Nanobody mutations at a helical site on a MerR family regulator

The target is a MerR family transcriptional regulator from Lactobacillaceae, or possibly one domain of it. The site is a helical surface that mixes charged, aromatic and sulfur-containing side chains.

Target sequence: MQISEVTQKYNISKQTLYYWERIGLLYKIAKDSNGYRNYDEENLKQIEFVSCMRNAGMTVNKLKRYMILYSSGEQTFGQRKQLIADQLDEIKHQILKYKNAQQVLEYKLNHYEELSNQFKQKDAK

Starting nanobody (VHH) sequence: QLQLVESGGGLVQAGGSMRLSCAASRNFVGFSVGWHRQAPGKQRELVAKIFMAGTNYADSVKGRFTISRDNTKNTVYLQMNSLKVEDTAVYYCAAWLFLDGLDYWGQGTQVTVSS

Computed backbone of the complex, before any changes:
């Protein structure tokens, strides 16, 4: 798959794909006989994974460490598993923070509804 | 362990339609899923997939095939319309989650398109 098709199908800029390759987030990018990038199935899975983890809030540094361990082979499965578990715990913490914020906003909104009703009752007199 | 079982294949006339189903043995909400096919004497090729950012189709099936998923039923579908003899193949369901995780494959279902 050529880079222009990848950018269209994955909604990722060429600049982002070049950046990810340069900083070590994408490994062993396939080339055609003319030396142009021709992303193979493994490359596309890397792109899917990197995009997913960045959207999940994984820092570039943590993701680079993950990709280094990935390129080192099966003996690093335990370390890679731990990196994913750490990111999951971070996301759970963020979900809790947003749920607490939701409750505060709901309470405040209900307070304004209550005040609005008191003014309506007062005016009906 | 995730197990995948395909169904819905068979014999169909060219121009006809068929829907393939892929039942997963457990919840697969976080998985990318897809359909591959292998015609006799050819390499297995991707037909369609659903991943986090959307769907992809092979150029040979765009506009004719539609992939969808129902996470409440743990099922992936491939709706195949305007079938051609060239679509004759064994169709495989696949799912994957992590880059270094195992790809899970079904056993395949035969689709035969007669002229």
């Amino acid at each position: 798959m050529q880079i222009s098709e990848v950018t269209q199908k994955y909604n990722i800029s060429k600049q982002t794909l070049y950046y990810w390759e340069r900083i070590g987030l994408l490994y062993k990018i396939a080339k055609d006989s003319n030396g142009y990038r021709n992303y193979d199935e493994e490359n596309l899975k890397q792109i899917e994974f990197v995009s997913c983890m960045r959207n999940a809030g994984m820092t570039v540094n943590k993701l680079k460490r993950y990709m280094i361990l990935y390129s080192s082979g099966e003996q690093t499965f335990g370390q890679r598993k731990q990196l994913i578990a750490d990111q999951l715990d971070e996301i759970k913490h963020q979900i809790l923070k947003y749920k607490n914020a939701q409750q505060v906003l709901e309470y405040k909104l209900n307070h304004y509804e209550e005040l609005s009703n008191q003014f309506k009752q007062k005016d009906a007199k | 362990q995730l197990q995948l079982v395909e169904s819905g294949g068979g014999l169909v006339q060219a121009g006809g339609s068929m829907r393939l189903s892929c039942a997963a043995s457990r919840n697969f909400v976080g998985f990318s899923v897809g359909w591959h096919r292998q015609a006799p004497g050819k390499q297995r090729e991707l037909v369609a997939k659903i991943f986090m950012a959307g769907t992809n189709y092979a150029d040979s099936v765009k506009g004719r095939f539609t992939i969808s998923r129902d996470n409440t039923k743990n099922t992936v579908y491939l709706q195949m319309n305007s079938l051609k003899v060239e679509d004759t193949a064994v169709y495989y369901c696949a799912a994957w989650l992590f880059l270094d995780g195992l790809d899970y494959w079904g056993q395949g279902t035969q689709v035969t398109v007669s002229s």

Residues are numbered sequentially along each chain, without an antibody numbering scheme. All structures and outcomes here are computed predictions, and none is a laboratory measurement.

In the starting model, the binder's CDR2 loop meets target K9, Y10, E48 and C52, while CDR3 reaches from target K45 and F49 across to Y70 and R80. Every mutation is in the binder. Each mutant is built from, and compared with, the best design so far, called the current lead.

Mutant 1. F51R replaces a ring lying against target Y10 and E48, and D100Y replaces an aspartate that hydrogen-bonds to target Y66, touches Y70 and forms a salt bridge with R80. The pair ranks worse than the starting design. The binder is not placed reliably; losing either the aromatic packing or the charge pair could be responsible.

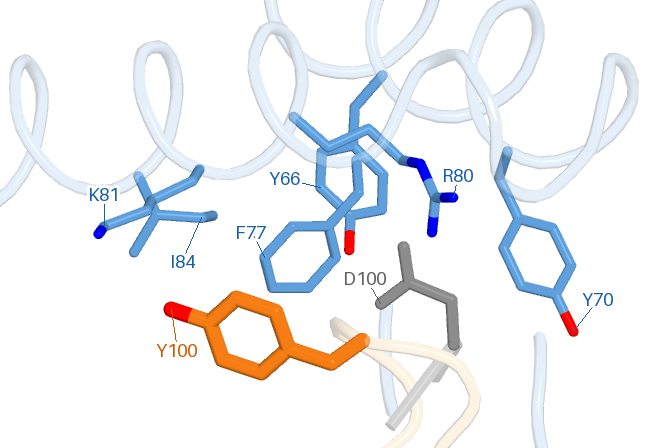
D100Y near target Y66, Y70 and R80, with the old side chain gray, the new one orange and target residues blue. Dashes in these pictures mark polar contacts in a single prediction; some don't hold up in repeat predictions, and the text doesn't count them.

Mutant 2. M52F changes a contact with target C52, and L99I changes a leucine nestled among target K45, Q46, F49, M67 and Y70. The mutant comes out ahead in the prediction and becomes the current lead. I99 keeps the same neighbors, while F52 touches target E48 and S51 as well as C52. The broader ring may cover the helix better, although neither mutation is tested alone.

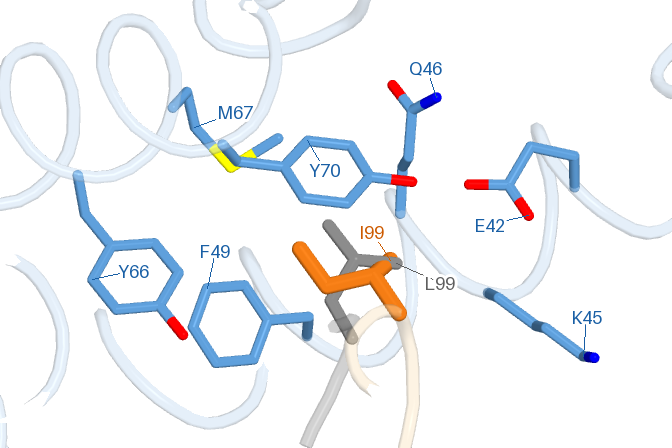
L99I among target K45, Q46, F49, M67 and Y70.

Mutant 3. I99D puts a carboxylate where isoleucine touches target K45, Q46, F49, M67 and Y70. The calculation strongly disfavors it. No dependable binding geometry emerges, probably because burying a charge against largely nonpolar surface is costly, even with target K45 nearby.

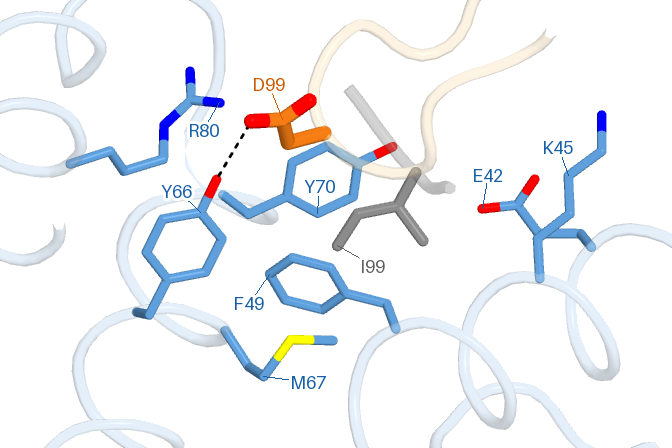
I99D with target K45, F49, M67 and Y70.

Mutant 4. I99P exchanges the same isoleucine, in its pocket between target K45 and Y70, for proline. It ranks worse than the current lead. P99 touches target F49, Y66 and Y70 and makes a backbone hydrogen bond to Y70, but leaves K45, Q46 and M67. Elsewhere, polar links form to target K9 and Y10, while binder F98 trades target E48 and C52 for E42. The short, rigid residue seems to fill less of the pocket and shift the binder.

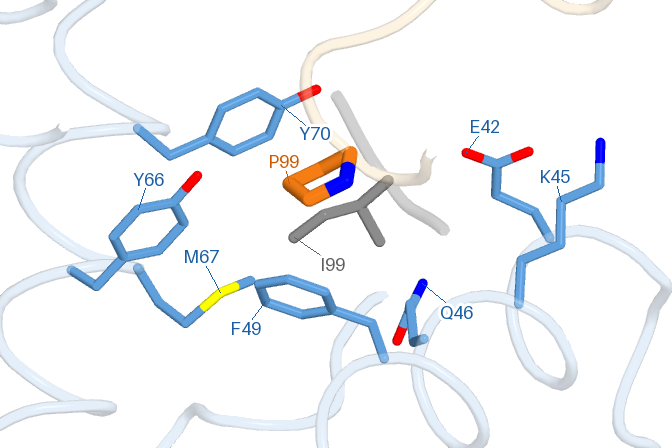
I99P with target F49, Y66, M67 and Y70.

Mutant 5. F98Y adds a hydroxyl to a ring touching target E48, F49 and C52, and I99W enlarges the residue beside target M67 and Y70. This mutant falls far behind in the prediction. Its placement is uncertain. Tryptophan may overfill the pocket, though the hydroxyl could also contribute.

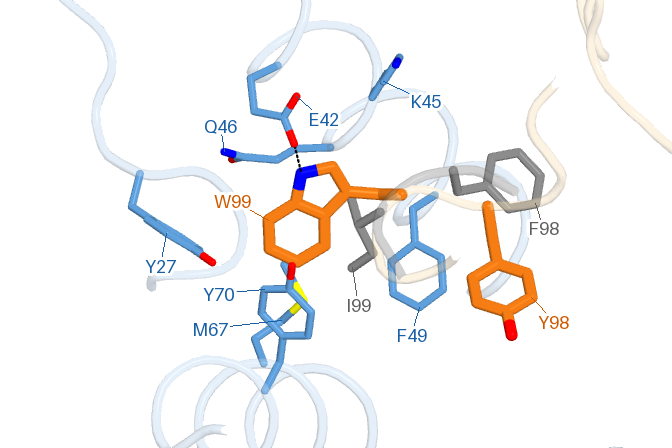
I99W and F98Y near target K45, F49, M67 and Y70.

Mutant 6. F98R puts a positive charge in place of the ring on target E48, F49 and C52, while I99V shortens the pocket residue. The combination is disfavored by the calculation. R98 pairs with target E42 and lies along K45 and F49, but V99 only grazes target F49, Y66, F77 and R80. Binder D100 also loses its bonds to target Y66 and R80. New hydrogen bonds to target Y10, E41 and E48 apparently cannot offset these losses.

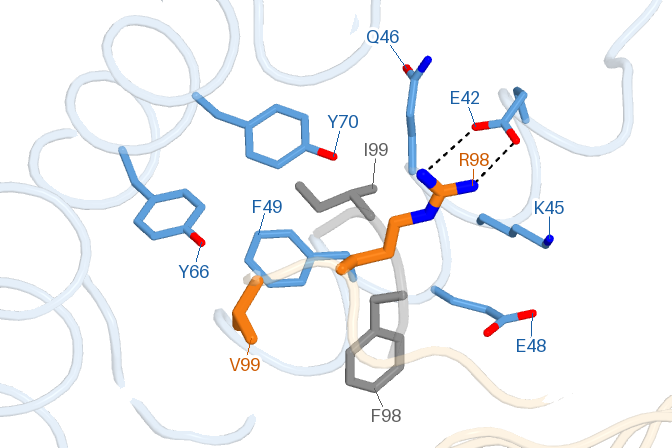
F98R and I99V near target E42, K45, F49 and Y66.

Mutant 7. N56W swaps a small amide resting against target K9 for an indole. It comes out behind the current lead. The model cannot settle on a bound arrangement. Aromatic rings often pack well along lysine, but there may be too little room here.

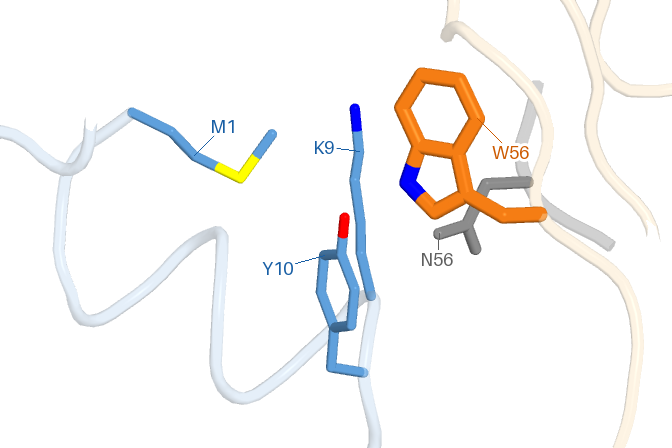
N56W near target M1, K9 and Y10.

Mutant 8. N56R gives the same neighbor of target K9 a long, basic side chain. The mutant ranks worse. Its contacts cannot be assigned with confidence; bulk may again matter, perhaps with repulsion from the lysine.

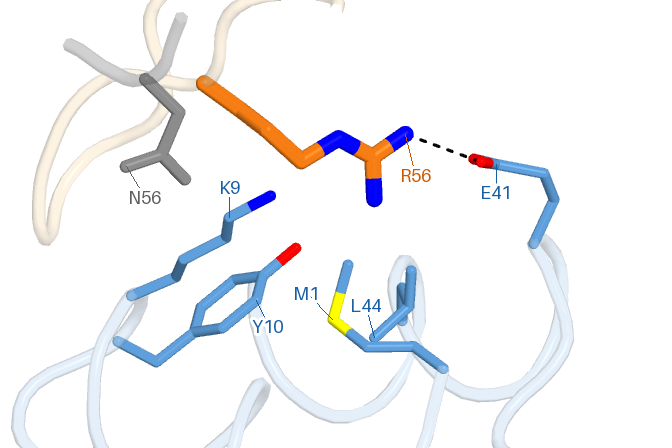
N56R near target K9, Y10 and E41.

Mutant 9. F51N replaces the ring on target Y10 and E48 with an amide, and I99F makes the residue beside target F49, M67 and Y70 aromatic. The prediction puts the pair far behind. With no reliable complex to inspect, lost packing at position 51 and crowding at position 99 both remain plausible.

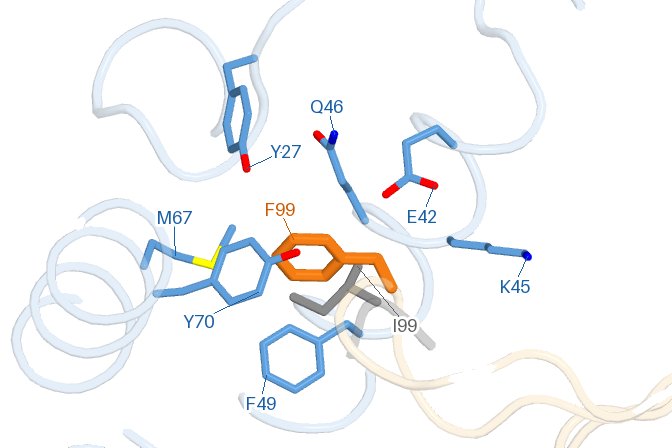
I99F with target Q46, F49, M67 and Y70.

Mutant 10. N56F alters the contact with target K9, and I99R alters the one with the pocket between target K45 and Y70. Together they rank far worse. The binder's position is unresolved. Arginine would bring charge into nonpolar surroundings next to a lysine, and the ring at position 56 may add strain.

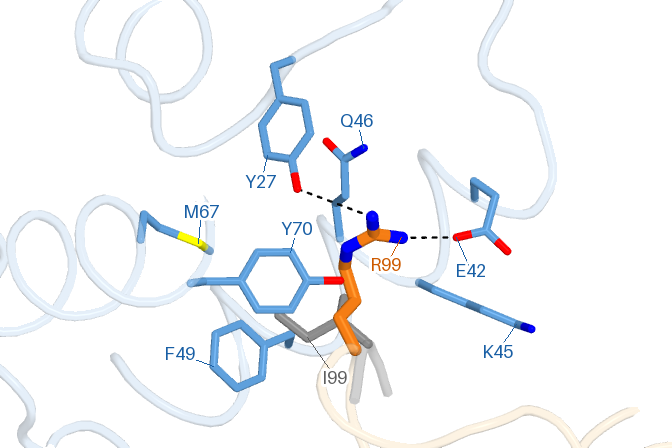
I99R with target E42, K45, F49 and Y70.

Mutant 11. S32M lengthens a CDR1 serine that just brushes target E48, and F98H changes the ring against target E48, F49 and C52. The calculation heavily disfavors this mutant. It yields no trustworthy interface. Methionine may crowd the glutamate, or histidine may be too polar to stand in for phenylalanine.

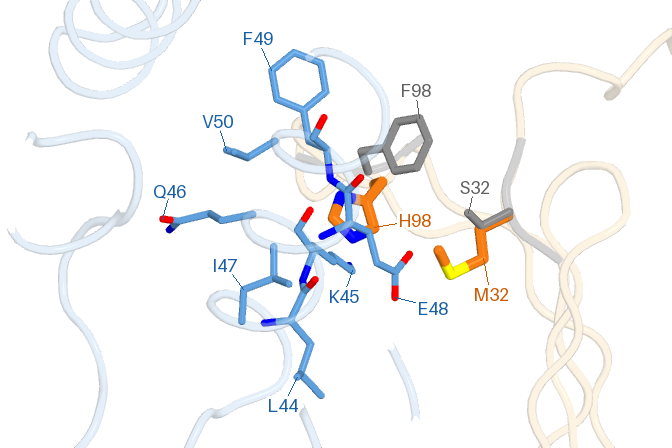
F98H and S32M, overlaid on the earlier design's pose, near target K45, E48 and F49.

Mutant 12. K49S changes a binder lysine that hydrogen-bonds to target Y10 and forms a salt bridge with target E48. This single mutation ranks far worse. The binder no longer docks convincingly. Serine is short and uncharged, so the result suggests that pairing with E48 helps anchor the interface.

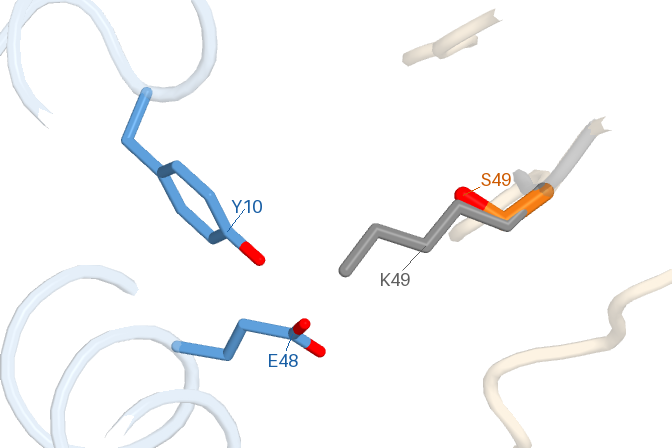
K49S, overlaid on the earlier design's pose, with target Y10 and E48.

Mutant 13. F51N and F52T substitute small polar residues for adjacent rings, the first on target Y10 and E48 and the second on E48, S51 and C52. The mutant comes out far behind. No clear binding mode is found, consistent with a need for nonpolar surface in CDR2, though the two effects cannot be separated.

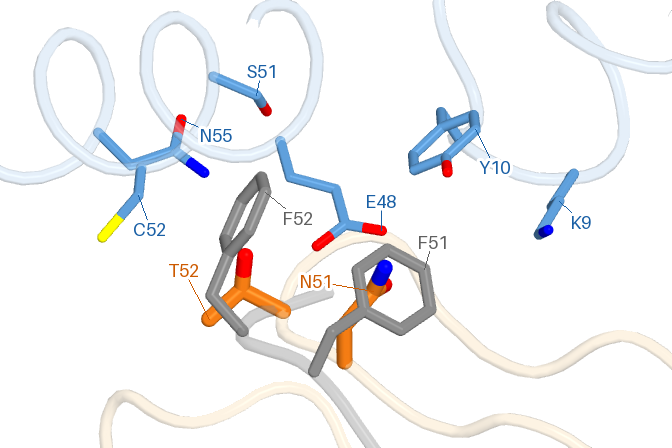
F51N and F52T near target Y10, E48, S51 and C52.

Mutant 14. G30A in CDR1 and L102P in CDR3 change residues that make no consistent contact with the target. The calculation favors the pair, and both are carried forward in the current lead. Neither new residue engages the target steadily. However, binder S32 now hydrogen-bonds to target E48 and W96 packs against it, while binder F52 releases target S51 and F98 releases target E48 and F49. Both substitutions restrict backbone freedom, so either may help by shaping a loop.

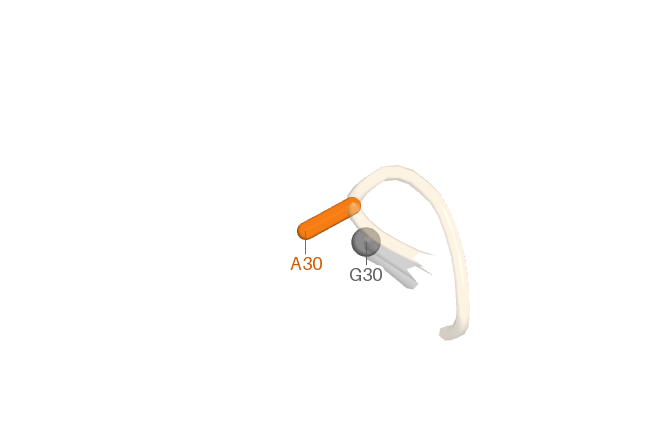
G30A, with no target residue close enough to be drawn.

Mutant 15. Y57R replaces a tyrosine that skims target K9, and I99N replaces the isoleucine against target F49, M67 and Y70. The result ranks far worse than the current lead. Its geometry is unreliable. The pocket may reject even an uncharged polar group, and arginine could be repelled by K9.

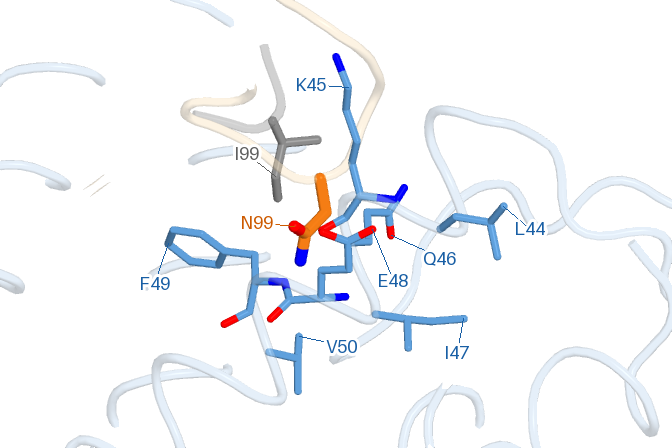
I99N, overlaid on the earlier design's pose, near target K45, Q46 and F49.

Mutant 16. N56T changes the amide on target K9, and I99F changes the residue among target K45, Q46, F49, M67 and Y70. The pair is strongly disfavored. Yet T56 touches target K9 and Y10, and F99 retains all of isoleucine's partners. Binder F98 regains target F49 as W96 loses its packing on target E48. These contacts do not explain so large a drop.

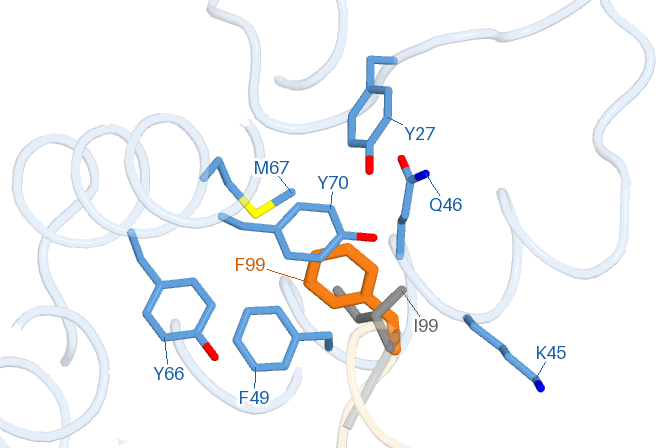
I99F among target K45, Q46, F49, M67 and Y70.

Mutant 17. S32Q extends the hydrogen-bond partner of target E48, and D103E extends the salt-bridge partner of target K45. The prediction leaves this mutant far behind. No firm placement is obtained. Both residues could still make the same kinds of bond, which suggests that length matters at one or both positions.

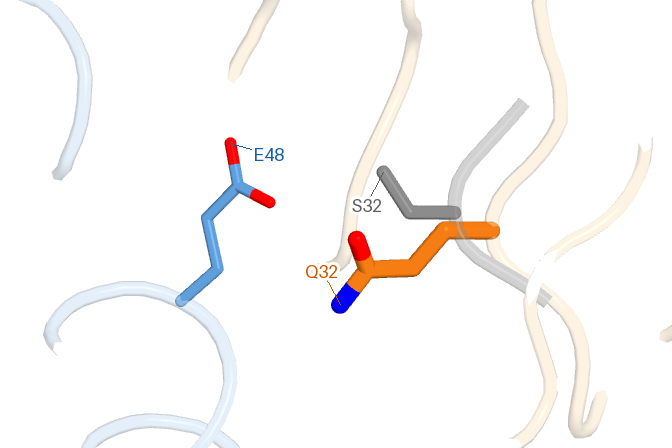
S32Q beside target E48.

Mutant 18. Y57F removes the hydroxyl from the ring that lightly contacts target K9. It ranks better and becomes the current lead. F57 still only brushes K9, but binder A53 now meets target C52, and N56 hydrogen-bonds to the K9 backbone. Binder K49 loses its hydrogen bond to target Y10. The benefit may be indirect, through a small resettling of CDR2.

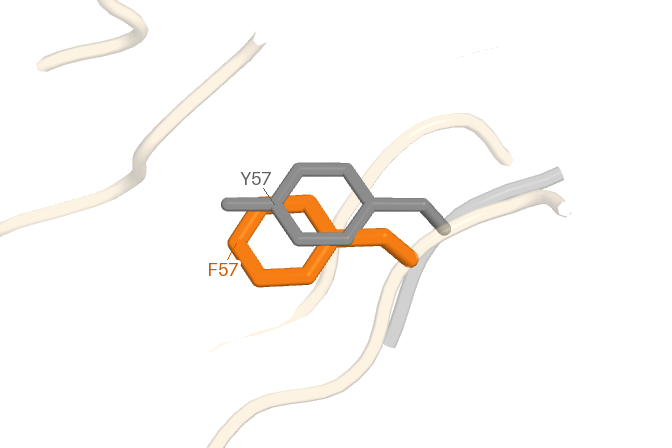
Y57F, with no target residue near enough to be shown.

Mutant 18 is the best design overall, carrying G30A, M52F, Y57F, L99I and L102P. It ranks far better than the starting nanobody, and its interface is predicted with confidence.

Final sequence: QLQLVESGGGLVQAGGSMRLSCAASRNFVAFSVGWHRQAPGKQRELVAKIFFAGTNFADSVKGRFTISRDNTKNTVYLQMNSLKVEDTAVYYCAAWLFIDGPDYWGQGTQVTVSS

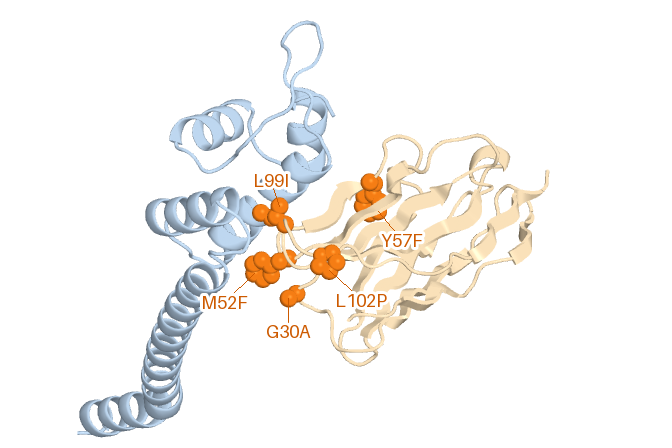
The whole final complex, with the target pale blue, the binder pale orange and side chains that differ from the start as orange spheres.

The predictions favor a binder that fills the pocket formed by target K45, Q46, F49, M67 and Y70 with a medium-sized aliphatic residue at position 99, isoleucine in the best design. They also favor surrounding target E48 with a lysine at binder position 49, a small hydrogen-bond donor at 32 and aromatic rings at 51 and 96. In the final model, binder F52 covers target C52, N55 and A56, binder N56 holds the backbone of target K9, and aspartates at 100 and 103 pair with target R80 and K45, respectively. Away from the main contacts, phenylalanine is preferred to tyrosine at 57, and A30 and P102 are favored as a pair.

The clearest things to avoid, each disfavored alone in the calculation, are aspartate or proline at 99, serine at 49, and tryptophan or arginine at 56. Paired mutations argue less directly against aromatic, polar or shorter residues at 99, polar replacements for the rings at 51, 52 and 98, longer side chains at 32 and 103, and loss of the charge at 100.